# Minibinder variants against a Paracoccaceae T9SS C-terminal target domain-containing protein

Target sequence: MIRLGAAAALMAGPAGADPGLAACRAMAEDAARLACYDALPVAGQGRAFHGKGSGVTEPFEVSAPVEMHFDSDDAVMVLYLLDDQGRVVRNLHRGGAGAGRHLIEEPGRYHLQVNATGGWTIRLDPP

Starting binder, 64 residues: QKENYYLSEEEMAAILEELKDYARREGFSKEEIEREALKAYRVFRELGGDESEEVLLEFLRSLQ

The predicted pose of the binder on its target:
Amino acid sequence: MIRLGAAAALMAGPAGADPGLAACRAMAEDAARLACYDALPVAGQGRAFHGKGSGVTEPFEVSAPVEMHFDSDDAVMVLYLLDDQGRVVRNLHRGGAGAGRHLIEEPGRYHLQVNATGGWTIRLDPP
Amino acid sequence: QKENYYLSEEEMAAILEELKDYARREGFSKEEIEREALKAYRVFRELGGDESEEVLLEFLRSLQ
């Protein structure tokens, strides 16, 4: 089904097109369609990461806004949100233990780099 | 080859101020705050340039 309403200034975020999923669904051959579905990027929403000290997460896809919740248990946590070209989109940090959050608004494929003195968690939730 | 991550002098100072505020709320002694700052400094060395030692030393002086 073709997604409509692309002219609206805001369709409640990216409710418009998802050409990857729609393109897969449009394939007539079952084997090709399944292979297409299998190649789709893993969505970021609902993912969680944890680690200690320095770490890098696996890539994730953002197609609609995602709220990133991060937590540190020690003196410092530095968190970099990197795009698919390796550029830092956001530099976040926290001194002392505690939590923070950041809204990822732009669609894209990302990963995270953490440099910290202790344990950390990062959770990707709906806004 | 080189990732685009680093901490500026301003960012390192801000992190140390946040750490101090946290530590004082939790009742840390001056010595304990200094130990936490040294832990943060090790991350700064991974990410920061030549400025990380100067930033740490200015912070430690400010605790006197």
């Amino acid at each position: 089904m073709i997604r409509l309403g692309a002219a609206a200034a805001l369709m409640a975020g990216p409710a418009g097109a998802d050409p990857g999923l729609a393109a897969c669904r449009a394939m007539a051959e079952d084997a090709a369609r399944l292979a297409c579905y299998d190649a789709l990027p893993v969505a970021g929403q609902g993912r969680a990461f944890h680690g200690k000290g320095s770490g890098v997460t696996e890539p994730f896809e953002v197609s609609a806004p995602v709220e990133m919740h991060f937590d540190s248990d020690d003196a410092v946590m530095v968190l970099y949100l990197l795009d698919d070209q390796g550029r830092v989109v956001r530099n976040l940090h926290r001194g002392g233990a505690g939590a923070g959050r950041h809204l990822i608004e732009e669609p894209g494929r990302y990963h995270l780099q953490v440099n910290a003195t202790g344990g950390w968690t990062i959770r990707l939730d709906p806004p | 080859q080189k990732e685009n991550y680093y901490l500026s002098e301003e960012e390192m100072a801000a992190i140390l101020e946040e750490l101090k505020d946290y530590a004082r709320r939790e009742g840390f002694s001056k010595e304990e705050i200094e130990r936490e700052a040294l832990k943060a400094y090790r991350v700064f060395r991974e990410l920061g340039g030549d400025e990380s030692e100067e930033v740490l030393l200015e912070f430690l002086r400010s605790l006197q």

The site on the T9SS C-terminal target domain-containing protein is a face of β-strands carrying V76, V78, Y80, N91, H93 and N115, bordered by loop residues D74, A75, G96 and A97. The binder meets it with its N-terminal loop and helices 1 and 2. Throughout, residues numbered up to 64 are the binder's, and higher numbers are the target's.

All structures and effects on binding are computed predictions, not measurements. Each variant is made from, and compared with, the best design so far, called the template.

## 1. A40Q

A40Q is expected to be a far weaker binder. In the template, A40 on helix 2 rests against target V76, whereas the variant has no reliable docked position. Glutamine is longer and more polar than alanine, and probably cannot fit where the helix comes this close to a hydrophobic side chain.

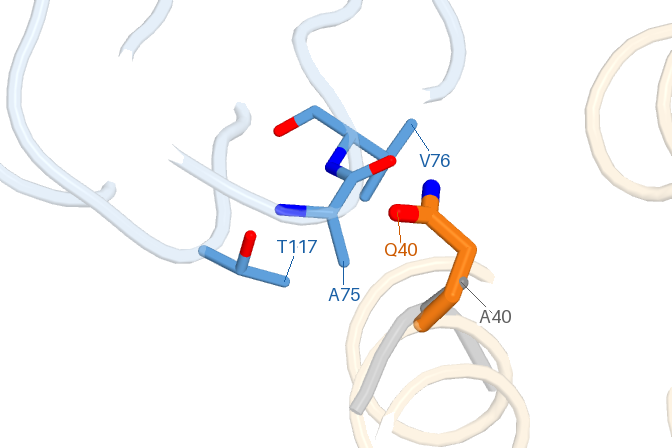
A40Q laid onto the template's pose near target A75, V76 and T117, with the old side chain gray, the new one orange and target residues blue. Here and below, any dashes link polar atoms that lie close in one sampled model; a bond that most other predictions lack is treated as absent in the text.

## 2. E11N/E18L

The predicted effect of E11N/E18L is strongly negative, and the binder's placement becomes uncertain. Both glutamates lie on helix 1, where E11 hydrogen-bonds to target N91 and E18 to the backbone of G95. Asparagine has a shorter reach and leucine's side chain cannot hydrogen-bond, so either mutation could remove a polar anchor.

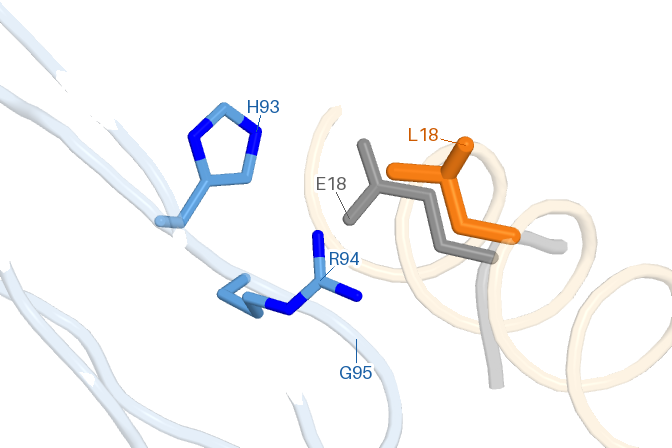
E18L beside target H93, R94 and G95.

## 3. N4H/I15L

Predicted binding is reduced for N4H/I15L. Loop position 4 has no lasting contact with either residue. On helix 1, I15 spans target V76 and H93, while leucine keeps H93 but trades V76 for R94. Elsewhere, binder V43 picks up T117. Leucine's different branching may cover the hydrophobic V76 less well, although N4H could also contribute.

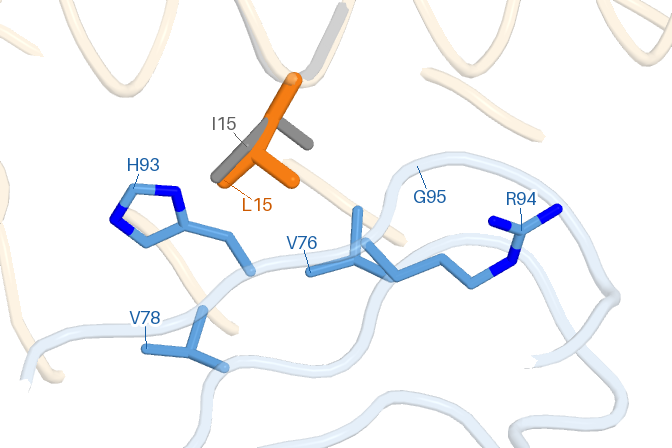
I15L among target V76, V78, H93, R94 and G95.

## 4. L19F/E36I/E46D

L19F/E36I/E46D is expected to hurt. F19 on helix 1 touches target A75 and G95, as leucine does. On helix 2, I36 keeps the A75 contact and removes a negative charge near D74, but the shorter D46 loses the hydrogen bond to N115.

Binder V43 also gains T117, and R25 no longer sits near the like-charged R94. Easing these repulsions evidently does not offset the cost, which could come from the lost bond or the altered packing.

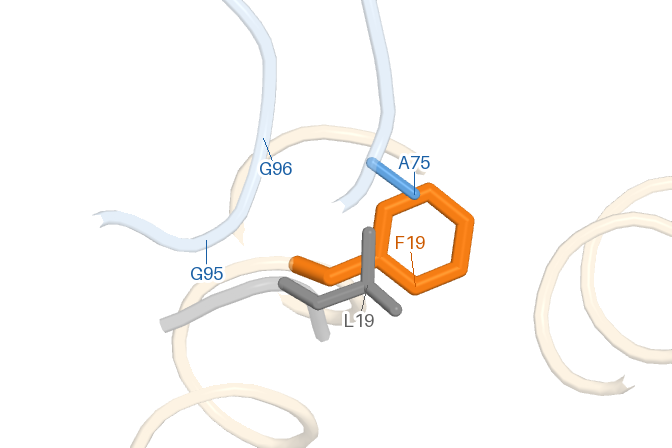
L19F next to target A75, G95 and G96.

## 5. Y5F/E46S

Y5F/E46S is expected to be a weaker binder. In the N-terminal loop, F5 retains tyrosine's contacts with target Y80 and Q113 and adds L82 and V88. S46 is too short to reach N115. That bond is missing in variant 4 as well, making position 46 a plausible cause, but neither variant tests it alone.

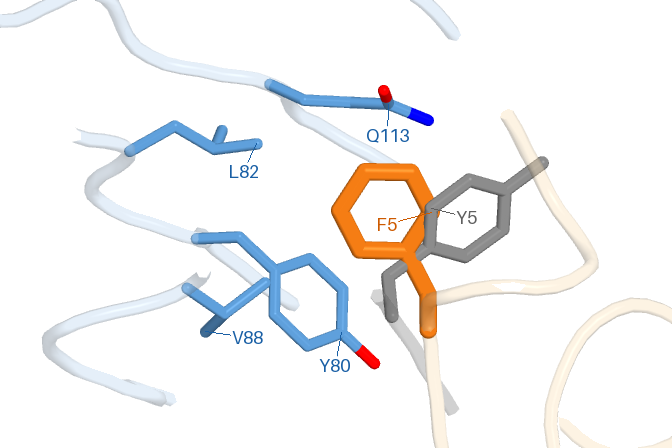
Y5F with target Y80, L82, V88 and Q113.

## 6. Y6H/E11Q/V43N

Predicted binding drops sharply with Y6H/E11Q/V43N, and no dependable complex emerges. In the template, Y6 bonds to target Y80 through its backbone, E11 bonds to N91, and V43 on helix 2 nestles against V76, N115 and A116. Histidine keeps the backbone groups and glutamine can still hydrogen-bond. Suspicion therefore falls on placing a polar amide against V76, though the mutations cannot be separated.

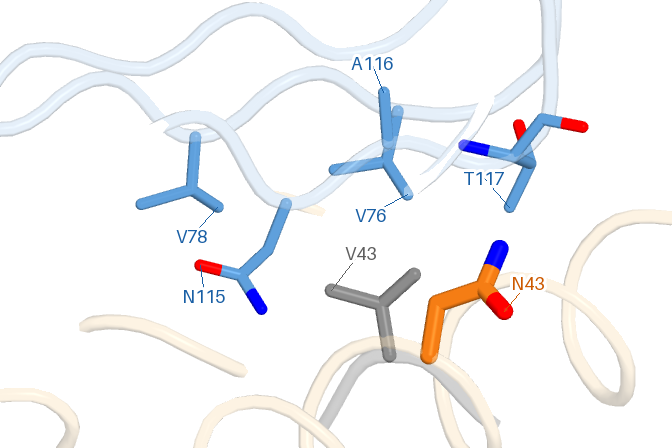
V43N superposed on the template's pose, with target V76, V78, N115, A116 and T117.

## 7. E11V/E18Q/A40R

E11V/E18Q/A40R is expected to hurt badly, leaving the binding mode unresolved. Valine cannot make E11's hydrogen bond to target N91, and glutamine removes the charge that E18 presents to the G95 backbone. Arginine brings a long, charged side chain up to V76. Given A40Q, crowding at position 40 might be enough, so little can be concluded about the other mutations.

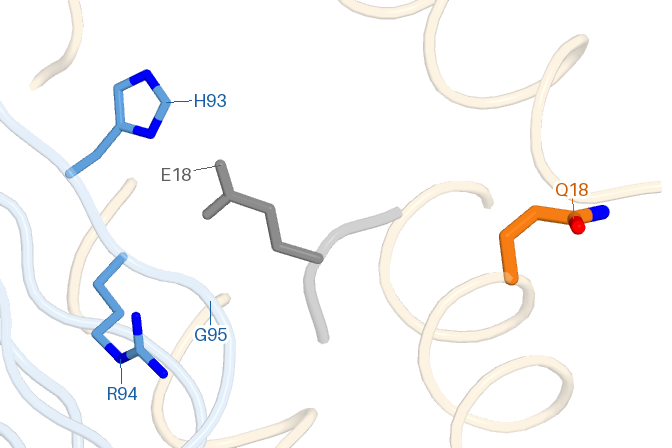
E18Q placed on the template's pose near target H93, R94 and G95.

## 8. Y22W/L57E

Y22W/L57E is expected to be a stronger binder and becomes the template. Position 22 on helix 1 lies over target G96 and A97 with either ring. These small residues leave the loop backbone exposed, and tryptophan's broader face may cover it better. Position 57 on helix 3 stays clear of the target, but L57E could act through the binder's fold, so the gain belongs to the pair.

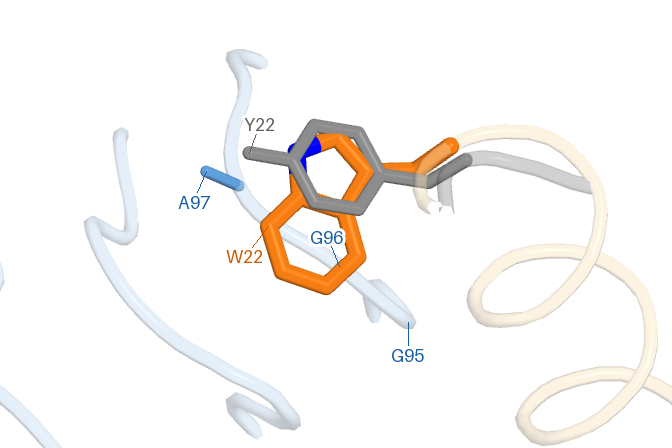
Y22W alongside target G95, G96 and A97.

## 9. W22V/R25E/L47W

For W22V/R25E/L47W, the predicted effect is negative and large. V22 keeps target G96 but loses A97. E25 on helix 1 removes the like charge near R94 without forming a steady contact. On helix 2, W47 adds Q113 and V114 to leucine's partners V78, Y80 and N115.

The binder also shifts, and its Y5 loses L82 and Q113. The bulk of W47 may displace it while the smaller V22 covers less of the loop.

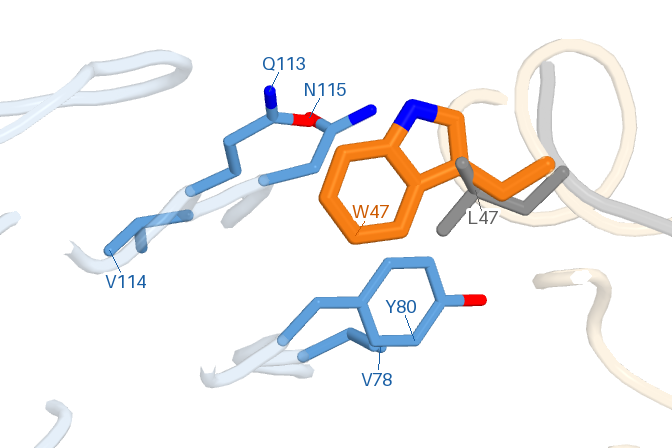
L47W against target V78, Y80, Q113, V114 and N115.

## 10. I15F/L19M/A40H

I15F/L19M/A40H is expected to be a much weaker binder, with no trustworthy placement on the target. In the template, I15 and A40 both touch target V76, and L19 lies on A75 and G95. Introducing rings at both 15 and 40 probably overfills the space around V76. The flexible methionine is a milder change whose own effect is unknown.

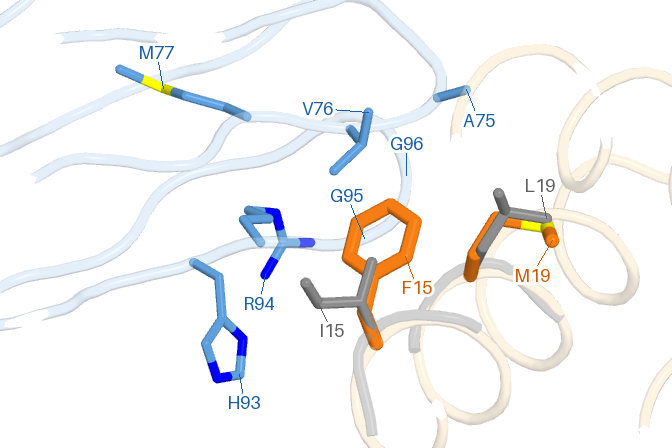
I15F and L19M overlaid on the template's pose, with target A75, V76, M77, H93, R94, G95 and G96.

## 11. F44L

Predicted binding is improved by F44L, which is carried into the template. F44 on helix 2 only grazes target V76, and leucine makes no persistent target contact. Binder A40 gains A75, while E46 loses its hydrogen bond to N115, so that bond appears dispensable here. The smaller side chain may let helix 2 settle differently, but the contacts do not clearly explain the gain.

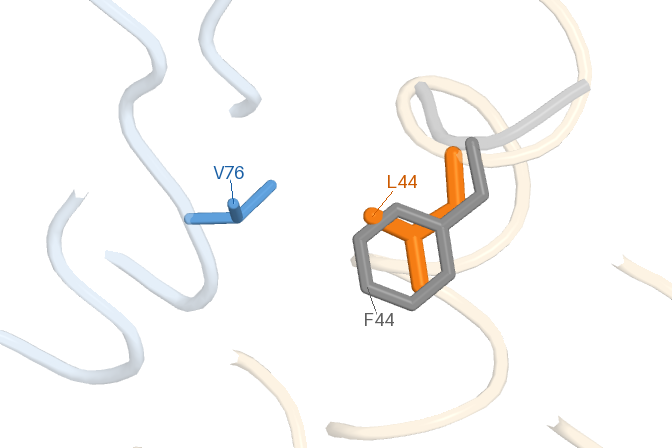
F44L near target V76.

## 12. Y5M

Y5M leaves predicted binding essentially unchanged and is not kept. In the current template, Y5 touches target Y80, V88 and Q113, and methionine retains Y80 and Q113. A flexible hydrophobic chain seems able to stand in for the ring at this loop position.

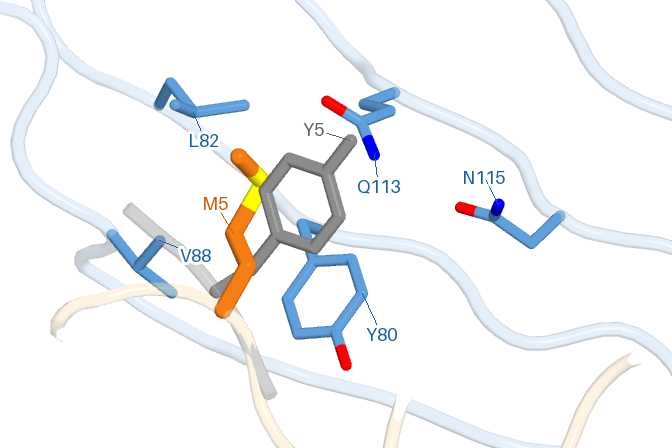
Y5M with target Y80, L82, V88, Q113 and N115.

## 13. E18F/L19F/A40D

The predicted effect of E18F/L19F/A40D is severely negative, and the docking becomes unreliable. Template E18 now hydrogen-bonds to target H93 as well as the G95 backbone, and phenylalanine can replace neither bond. D40 puts a charge against A75 and V76. F19 adds bulk at A75 and G95, but variant 4 stays docked with it, making the other mutations the likelier causes.

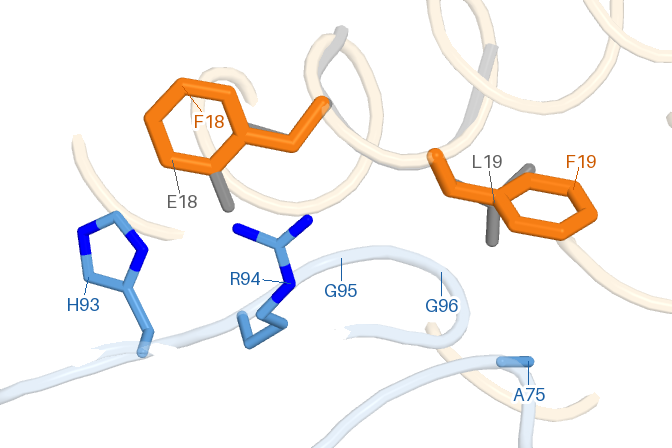
E18F and L19F laid over the template's pose, with target A75, H93, R94, G95 and G96.

## 14. E11K/E58R

E11K/E58R is expected to bind about as well as the template, which stays in place. K11 hydrogen-bonds to the backbone of target N91 and lays its long chain along N91 and H93. Position 58 on helix 3 remains off the interface, and binder A40 loses A75. Position 11 apparently accepts either charge when the side chain can reach a polar partner.

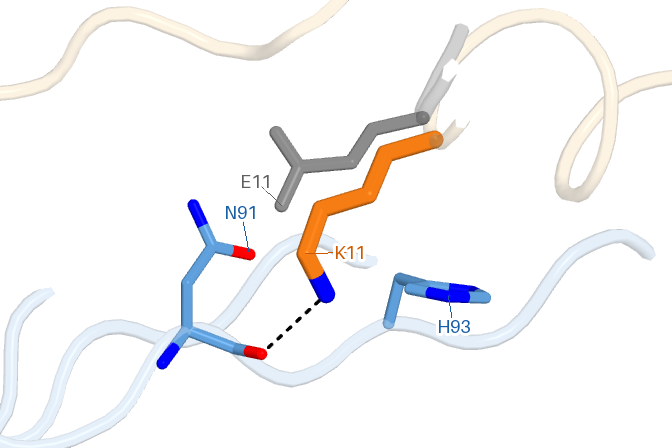
E11K beside target N91 and H93.

## 15. Y5M/V43I

Predicted binding holds steady with Y5M/V43I, and the template is retained. M5 again keeps target Y80 and Q113 without V88. I43 meets V76, N115 and A116 just as valine does. Since Y5M alone is neutral, this spot seems to accommodate a slightly larger β-branched hydrophobic residue without benefit.

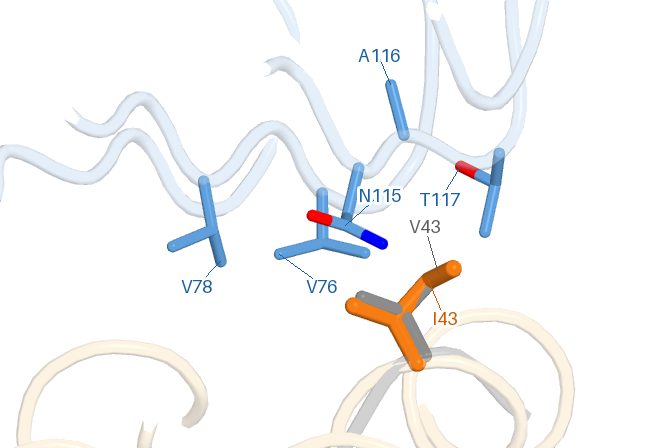
V43I among target V76, V78, N115, A116 and T117.

## 16. E18D/V43H

E18D/V43H is expected to hurt greatly, and the binder finds no well-defined position. Aspartate preserves the charge but may fall short of target H93 and the G95 backbone. Histidine puts a polar ring where valine and isoleucine fit against V76, N115 and A116. Either could account for the loss.

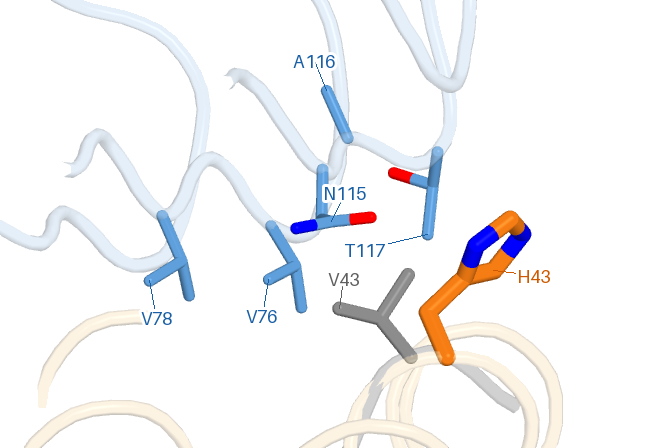
V43H mapped onto the template's pose near target V76, V78, N115, A116 and T117.

## 17. Y5M/Y6R/E11K

Y5M/Y6R/E11K is expected to be a stronger binder and becomes the template. The backbone hydrogen bond to target Y80 moves from position 6 to M5, which lies against Y80 and V88 and no longer touches Q113. R6 has no stable target contact. K11 runs along N91 and H93, bonding to the N91 backbone and now also to H93. Binder A40 loses A75.

Y5M alone and E11K with E58R have little predicted effect. The gain may therefore come from Y6R rearranging the loop or from the mutations acting together.

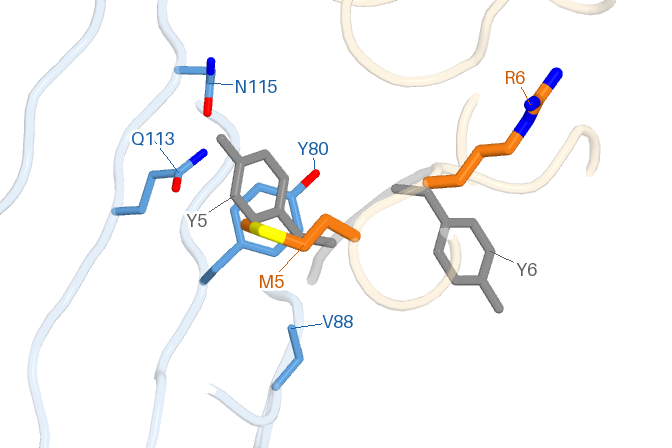
Y5M and Y6R with target Y80, V88, Q113 and N115.

## The resulting design

Variant 17 is the best design overall, carrying Y5M/Y6R/E11K/Y22W/F44L/L57E. Its interface is modelled with confidence, and it is expected to be a far stronger binder than the starting design.

Final sequence: QKENMRLSEEKMAAILEELKDWARREGFSKEEIEREALKAYRVLRELGGDESEEVLEEFLRSLQ

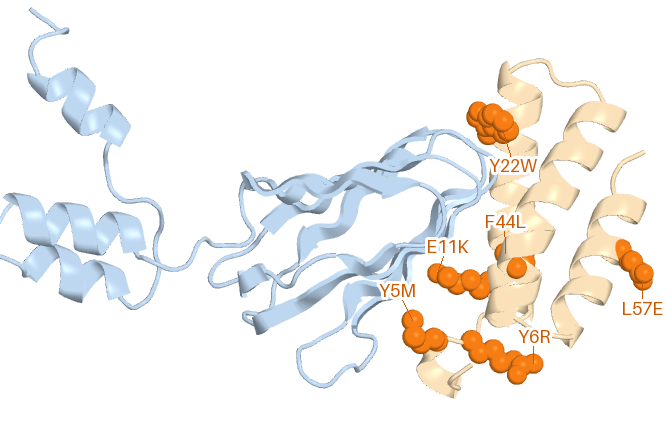
The whole final complex, with the target pale blue, the binder pale orange and side chains that differ from the start as orange spheres.

## What the target wants from a binder

The predictions favor compact hydrophobic side chains over target V76, V78 and Y80: I15, A40, valine or isoleucine at 43, and L47, supported by L7 and by L19 at A75 and G95. Alanine at 40 has the clearest support, since glutamine alone disrupts the modelled complex and every other replacement occurs in a variant that does the same. Leucine is preferred to phenylalanine at 44, just off the interface.

Around this core, the favored design has a broad aromatic at 22 over G96 and A97, and glutamate at 18 bonding to H93 and the G95 backbone. Every variant replacing E18 fares much worse, though always with other mutations present. A long polar residue suits position 11, with lysine reaching both N91 and H93. The N-terminal loop supplies a backbone bond to Y80, with methionine or tyrosine at 5, and K39 keeps its salt bridge to D74.

The predictions argue against bulk or charge at 40 and, less directly, against polar residues at 43 and large rings at 15 or 47. Extra contacts do not guarantee better predicted binding, and the variants that remove like charges near D74 or R94 show no net gain.